Biochemist: What is the target, and where is the site?

Structural biologist: It is a MarR family transcriptional regulator from Actinomycetes. The site spans a helical surface and an arginine-rich stretch of strands and loop.

Biochemist: The target sequence is: MTAARSRRKHHDPDLEIFHLLRAVAVEYGLRQAAFAAEHGMHVTEVRALIRLLDAERAGVDATAGFLGAGLGLNSAGTTAVIDRLERLGLVSRVRDVHDRRRVLLKVEDRAKDLGWSYFGPLIDKTVAVLPGFDERETAAVRLFLQTALDALTSQQT

Our starting minibinder is: MKSESLKELKEEASDIIDELAEIDSDDLFWALEFINDLIDGDFEGSSLEDLLENIRQALEYAPDDSSPDQRAAKKILKYLEKVIEEFIEEEEQ

In silico complex, binder last:
């Protein structure tokens, strides 16, 4: 007496893609929390390191103000994060060689090594599919991800 | 006017930071960071009160002031604490 009740759900393929994006975001957040716990850090400190690494990759000078704005922290909270990361040997303060009034934040090699050791295998597995895409397929992925990112960040203004 | 007084505060901070730029000492980094926050902030609403509280917390947790530059940084932040506090109190009258 088990037949006949075949269609109680429906799936929208476009919504399934968005649900995958949401699941990826959740799992990435859990990985950040696990990294933090493993190294005696707070999640905010891990997010700080990621923001500083992204700034370095983009060639953007990272000040305490830059870091605080990206994390939603006031000056005291930002300073506490920087002080903790400096004590852990993960970040250092340096004078900007072009303007010695400015203090820049530099990610130490130790932090890059820890981050790569933990996230590297995930990154490698994920990006390994991309060479199989042609230029149009890659552009579509980039457009979807950029669209989602813009939608999320526009709510903060 | 509020904007004229804030401009004067930022000009004073700029004079201080210009002097500190010539001193190559790691013990000055945290003073430099707070001074830059003051110079660069727009302080609409309650942002200046947040900076004041941040300076107070930094002074509470200040490292041992065993070096001349650490003592100078602490004195600068206590001076900024006082000037910012007076600015806020004048705006509340």
């Amino acid at each position: 007496m088990t037949a006949a009740r075949s269609r109680r759900k429906h799936h929208d393929p476009d919504l399934e893609i968005f649900h995958l994006l949401r699941a990826v975001a959740v799992e990435y957040g859990l990985r950040q929390a696990a990294f933090a716990a493993e190294h005696g850090m707070h999640v905010t400190e891990v997010r700080a390191l990621i923001r500083l690494l992204d700034a370095e990759r983009a060639g953007v000078d990272a000040t305490a103000g830059f870091l605080g704005a990206g994390l939603g922290l006031n000056s005291a909270g930002t300073t506490a994060v920087i002080d903790r990361l400096e004590r852990l040997g993960l970040v250092s303060r340096v004078r900007d060689v072009h303007d010695r009034r400015r203090v820049l934040l530099k990610v130490e090699d130790r932090a890059k090594d820890l981050g790569w050791s933990y996230f590297g295998p995930l990154i490698d597995k994920t990006v390994a599919v991309l060479p199989g895409f042609d230029e149009r397929e890659t552009a579509a992925v980039r457009l979807f991800l950029q669209t989602a990112l813009d939608a999320l960040t526009s709510q903060q203004t | 006017m509020k904007s004229e007084s804030l401009k004067e505060l930022k000009e004073e901070a700029s004079d201080i930071i210009d002097e500190l730029a010539e001193i190559d000492s790691d013990d000055l980094f945290w003073a430099l960071e707070f001074i830059n926050d003051l110079i660069d902030g727009d302080f609409e609403g309650s942002s200046l009160e947040d900076l004041l509280e941040n300076i107070r917390q930094a002074l509470e947790y200040a490292p041992d002031d065993s070096s001349p530059d650490q003592r100078a940084a602490k004195k600068i932040l206590k001076y900024l604490e006082k000037v910012i506090e007076e600015f806020i109190e004048e705006e509340e009258q």

How should I read the outcomes?

Structural biologist: Structures and outcomes alike are computed, and only experiments could confirm them.

Biochemist: Round one makes D18S in the binder's helix 1 and D24E in the following loop.

Structural biologist: Computed binding goes down. The aspartates form salt bridges to target R101 and R100, respectively, and the variant cannot be placed reliably. Losing a charge pair may matter, but the mutations aren't separated.

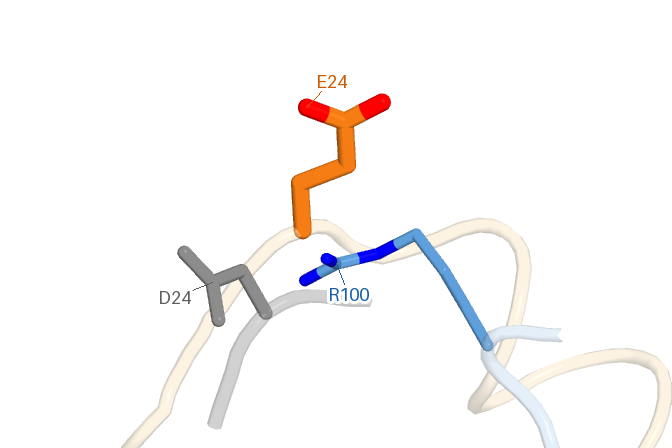
D24E with target R100, showing the old side chain gray, the new one orange and target residues blue. The close-ups each come from a single predicted structure, whose polar contacts are dashed; the text counts only contacts that most of the models share.

Biochemist: What about L20K and S25V, in that same helix and loop?

Structural biologist: They come out behind in the prediction. Both original residues only graze target R95, and the new pose is uncertain, so contacts don't explain it.

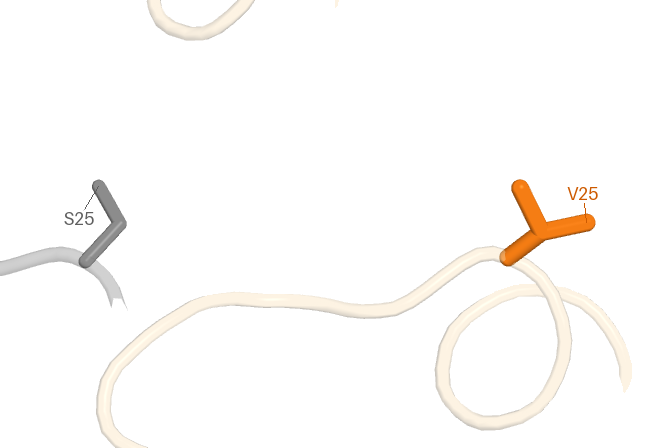
S25V, with the variant laid onto the earlier pose.

Biochemist: And I23E in the loop, with L51Y in helix 3?

Structural biologist: Computed binding drops. I23 makes a backbone hydrogen bond to target R95, while L51 brushes target S75. Without a trustworthy pose, neither replacement can be singled out.

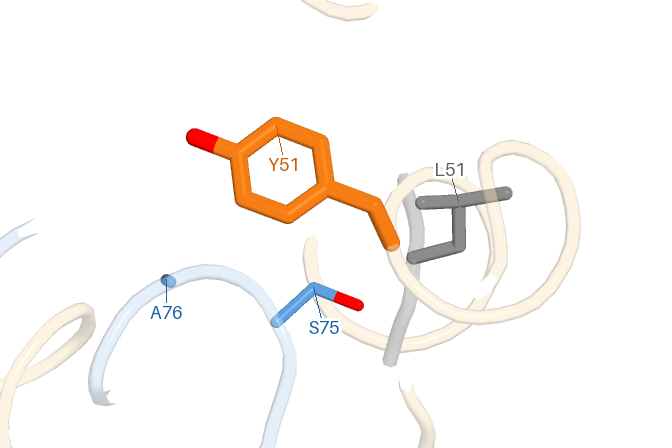
L51Y with target S75 and A76.

Biochemist: L32D and E33Y, in helix 2?

Structural biologist: That pair falls behind the start in the prediction, with no dependable pose. L32 rests against target R95 and V103, and E33 pairs with target R93. Removing both a hydrophobic contact and a salt bridge is plausibly costly.

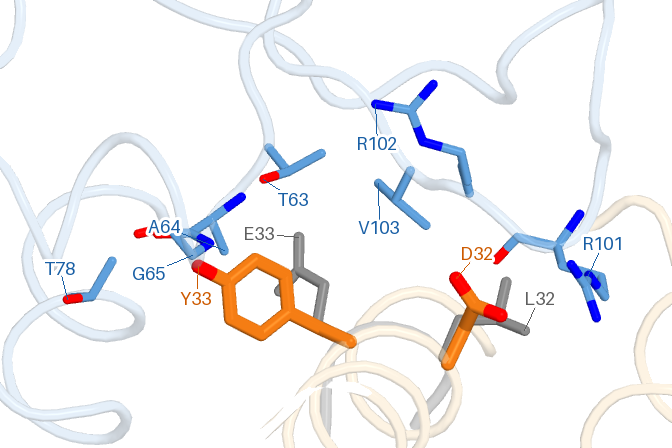
L32D and E33Y laid onto the earlier pose, with target residues including A64, R101 and V103.

Biochemist: What does G41N do in helix 2?

Structural biologist: Computed binding goes up sharply, making this the current lead. Glycine has no consistent contact, and asparagine just reaches target G65. Elsewhere, binder S14 and L32 gain contacts with target R101, and binder F34 with target S75, although binder D24 loses its salt bridge. The slight direct contact suggests an indirect benefit, perhaps a steadier helix.

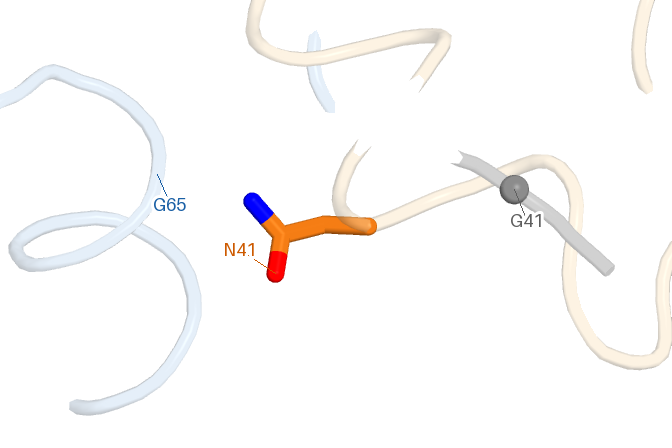
G41N with target G65, the old binder laid onto the new pose.

Biochemist: Then I23F, in the loop?

Structural biologist: It comes out behind the current lead in the prediction. The backbone hydrogen bond to target R95 survives and binder D24 regains its salt bridge, so the contacts leave this unexplained.

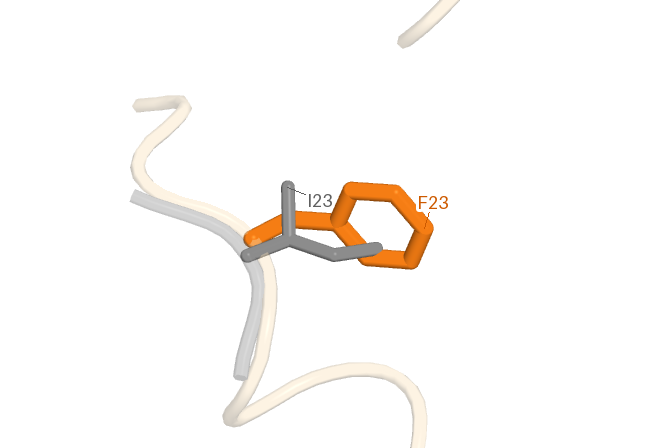
A close-up of I23F.

Biochemist: How about L32M in helix 2?

Structural biologist: Computed binding rises, and the mutation is kept. Methionine, like leucine, lies against target R101 and V103. Binder D24 recovers its bridge to target R100, while binder E33 and Q57 gain hydrogen bonds to target T79 and N74. A flexible, unbranched side chain may let the surfaces settle together.

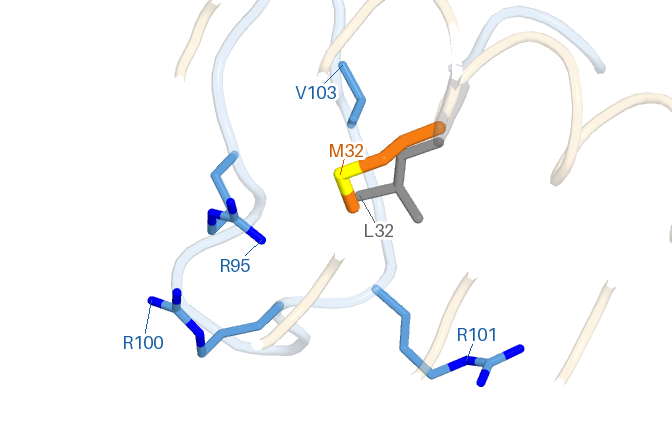
L32M with target R95, R100, R101 and V103.

Biochemist: L20W in helix 1, with Q57H in helix 3?

Structural biologist: They land far behind in the prediction. Tryptophan, like leucine, hardly reaches target R95. Histidine gives up the hydrogen bond to target N74 and only skims A76, and binder N54 loses its packing against N74 too. That disrupted polar patch is a suspect, though tryptophan could contribute.

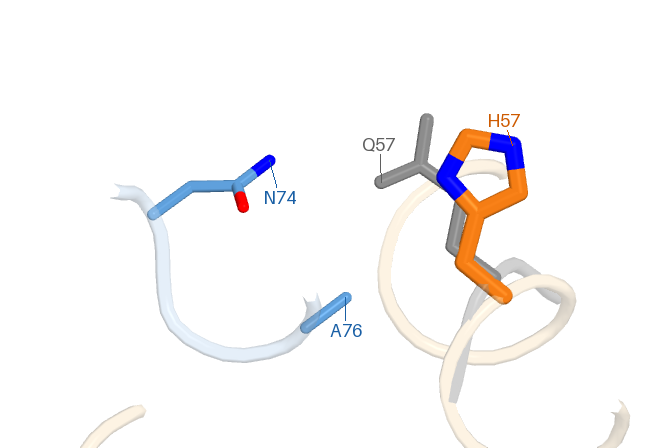
Q57H with target N74 and A76.

Biochemist: And D42L in helix 2?

Structural biologist: Computed binding goes down steeply. Aspartate hydrogen-bonds to target S75, whereas leucine finds no lasting contact. Polar links from binder S14, D24 and E33 also disappear. This position seems to need a hydrogen-bond acceptor, which leucine's side chain lacks.

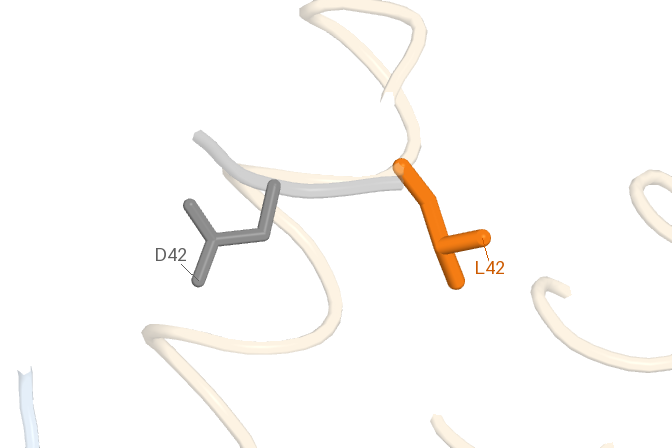
D42L, with the old binder laid onto the new pose.

Biochemist: The next round makes A21T in helix 1.

Structural biologist: The prediction puts it behind. Threonine still sits against target R100 and R101 but loses alanine's backbone hydrogen bonds to R95 and R100. Binder I23 also loses its bond to R95. The branched side chain probably hinders close approach.

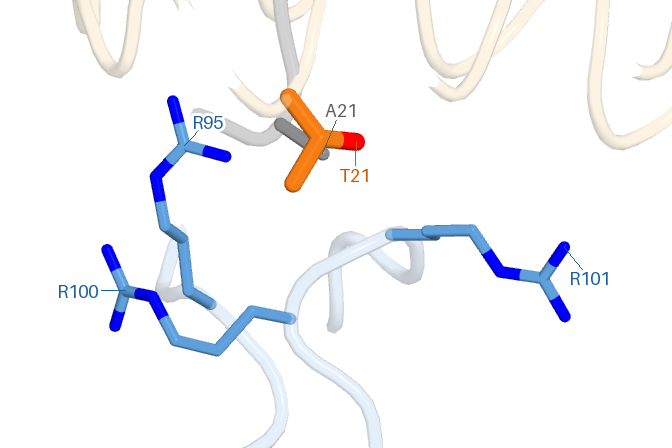
A21T with target R95, R100 and R101.

Biochemist: F34W in helix 2, together with Y61I in helix 3?

Structural biologist: Computed binding declines. F34 rests on target S75 and A76, whereas tryptophan only grazes S75. Position 61 trades target A80 for T79. The larger ring may fit poorly, but its effect isn't isolated.

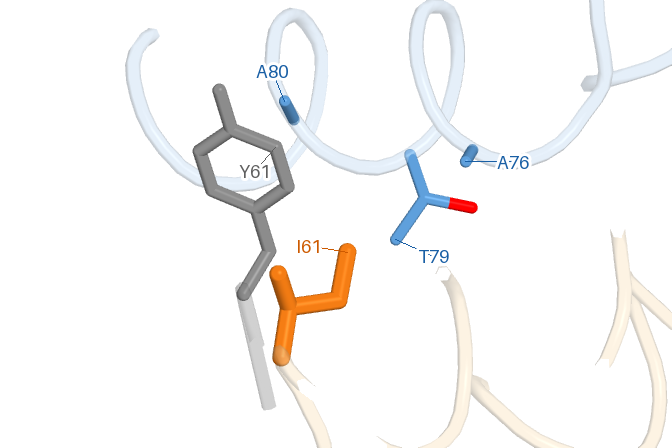
Y61I with target A76, T79 and A80.

Biochemist: What about F34Y alone?

Structural biologist: It comes out far behind in the prediction. Tyrosine adds just a hydroxyl to the ring facing target S75 and A76. As with tryptophan, space may be limiting, though there is no reliable pose to show it.

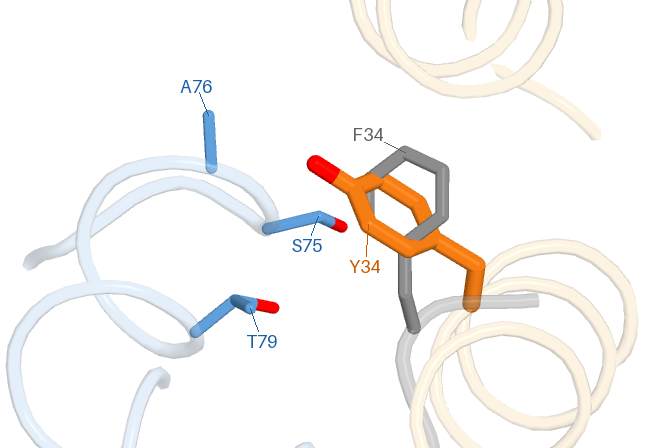
F34Y with target S75, A76 and T79.

Biochemist: And E33Y by itself?

Structural biologist: Computed binding falls sharply, and the placement becomes uncertain. E33 nestles among target A64, I82 and V103, hydrogen-bonding to T79 and pairing with R93. Tyrosine both removes the charge and adds bulk, so either could be responsible.

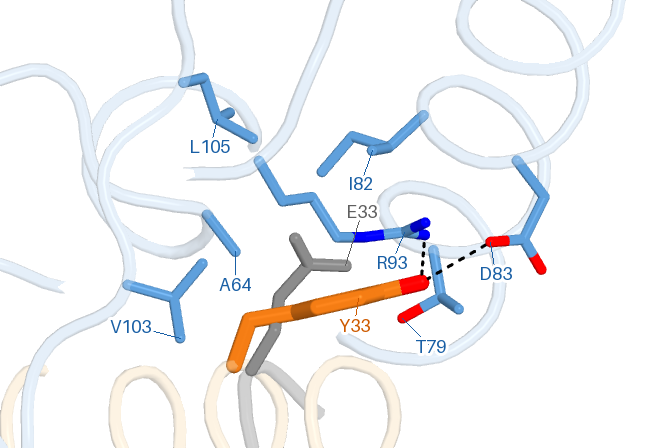
E33Y with target residues including T79, I82, R93 and V103.

Biochemist: What happens with E33S and D37S, both in helix 2?

Structural biologist: They come out ahead in the prediction and join the current lead. S33 keeps only the contact with target V103. S37 preserves aspartate's contacts with target A64 and S75, adding a backbone hydrogen bond to S75. Binder W30 now lies against target T79 and R93 and hydrogen-bonds to D83. Smaller side chains may make room for it, though neither serine earns sole credit. The salt bridge is dispensable here, suggesting that tyrosine's problem is bulk.

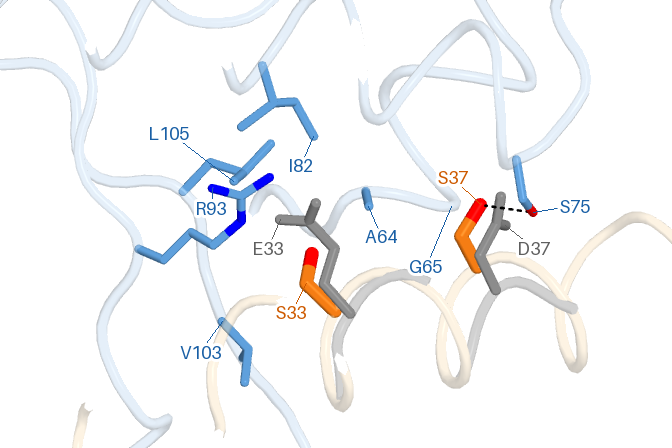
E33S and D37S with target residues including A64, S75, R93 and V103.

Biochemist: How does D42E fare?

Structural biologist: Computed binding is about level, so D42 stays. Glutamate keeps the contact with target N74 and both hydrogen bonds to S75. Unlike leucine, it retains the carboxylate, which apparently matters more than length.

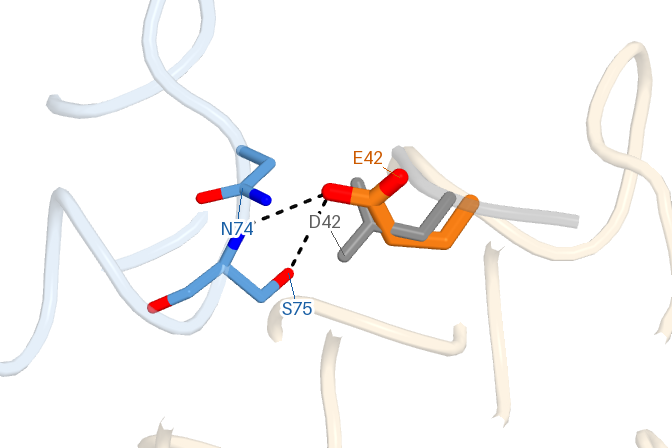
D42E with target N74 and S75.

Biochemist: L20M with Q57E?

Structural biologist: The prediction is roughly a tie, and neither is kept. Position 20 still only brushes target R95. Glutamate exchanges the hydrogen bond to target N74 for packing against A76, so losing that bond alone probably doesn't explain the histidine round.

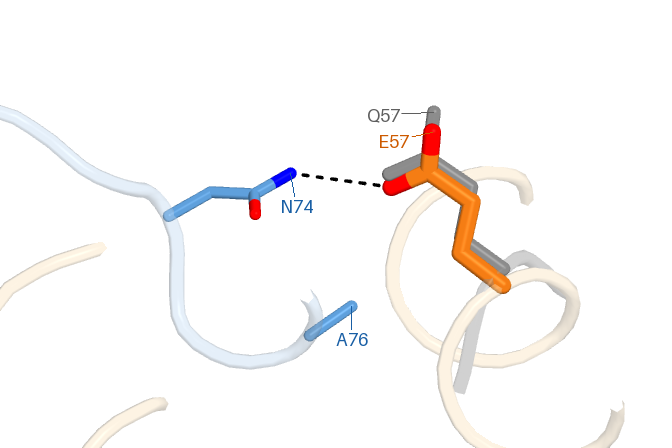
Q57E with target N74 and A76.

Biochemist: W30M in helix 2, with D69K in helix 4?

Structural biologist: Computed binding goes far down, leaving no credible pose. Methionine lacks the broad ring that covers target T79 and R93, and the ring NH that can bond to D83. D69 has no stable target contact, so tryptophan's loss is the likelier cause, but the charge reversal could matter too.

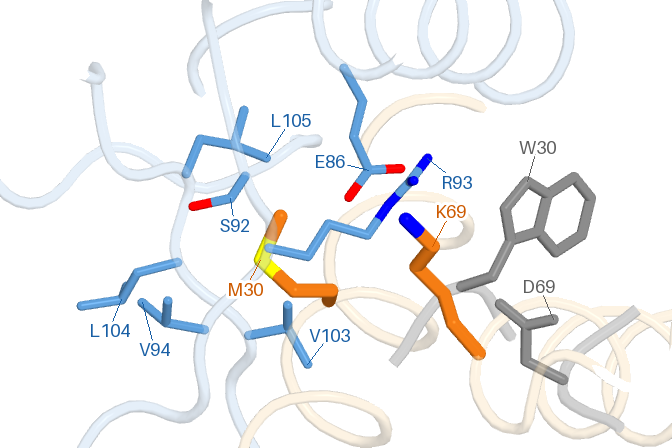
W30M and D69K laid onto the earlier pose, with target residues including E86, R93 and V103.

Biochemist: And D40E with D42E, in helix 2?

Structural biologist: They come out about even in the prediction, so the current lead stands. E40 turns a glancing contact with target T63 into a hydrogen bond, and E42 keeps its bonds to target S75. Binder N36 and S37 each lose a hydrogen bond, perhaps offsetting the gains.

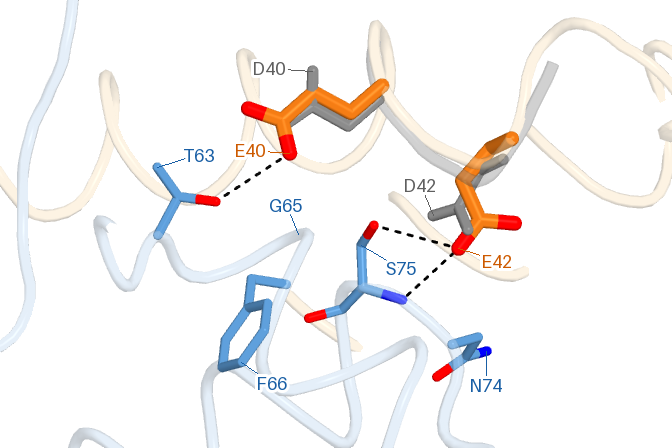
D40E and D42E with target residues including T63, G65, N74 and S75.

Biochemist: Which design is best overall?

Structural biologist: The one carrying L32M, E33S, D37S and G41N. It comes out far ahead of the start in the prediction, with a confidently modelled interface.

Its sequence is: MKSESLKELKEEASDIIDELAEIDSDDLFWAMSFINSLIDNDFEGSSLEDLLENIRQALEYAPDDSSPDQRAAKKILKYLEKVIEEFIEEEEQ

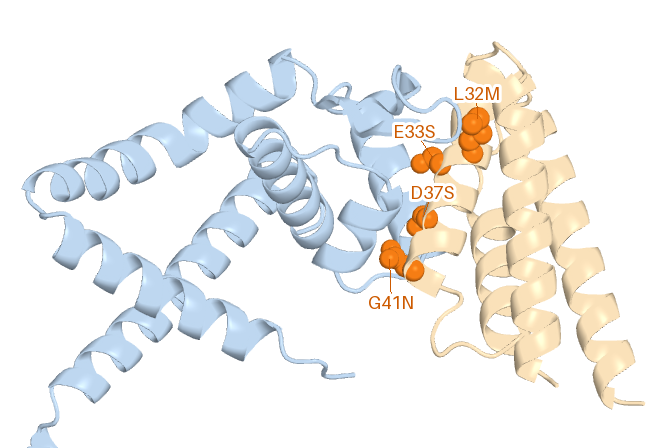
The final complex, with the target pale blue, the binder pale orange and side chains that differ from the start as orange spheres.

Biochemist: So what does this target want from a binder?

Structural biologist: The predictions favor acidic binder residues at 18 and 24 facing target R101 and R100, with a small alanine at 21 allowing backbone hydrogen bonding. Helix 2 carries much of the interface: F29 and a flexible M32 against target V103, W30 reaching target T79, D83 and R93, and phenylalanine at 34 beside target S75. They also favor serines together at 33 and 37, asparagine at 41 near target G65, and a carboxylate of either length at 42. Helix 3 adds polar contacts around target N74 and A76.

They argue against tyrosine at 33, larger rings at 34, threonine at 21 and leucine at 42, and, less certainly, against giving up W30.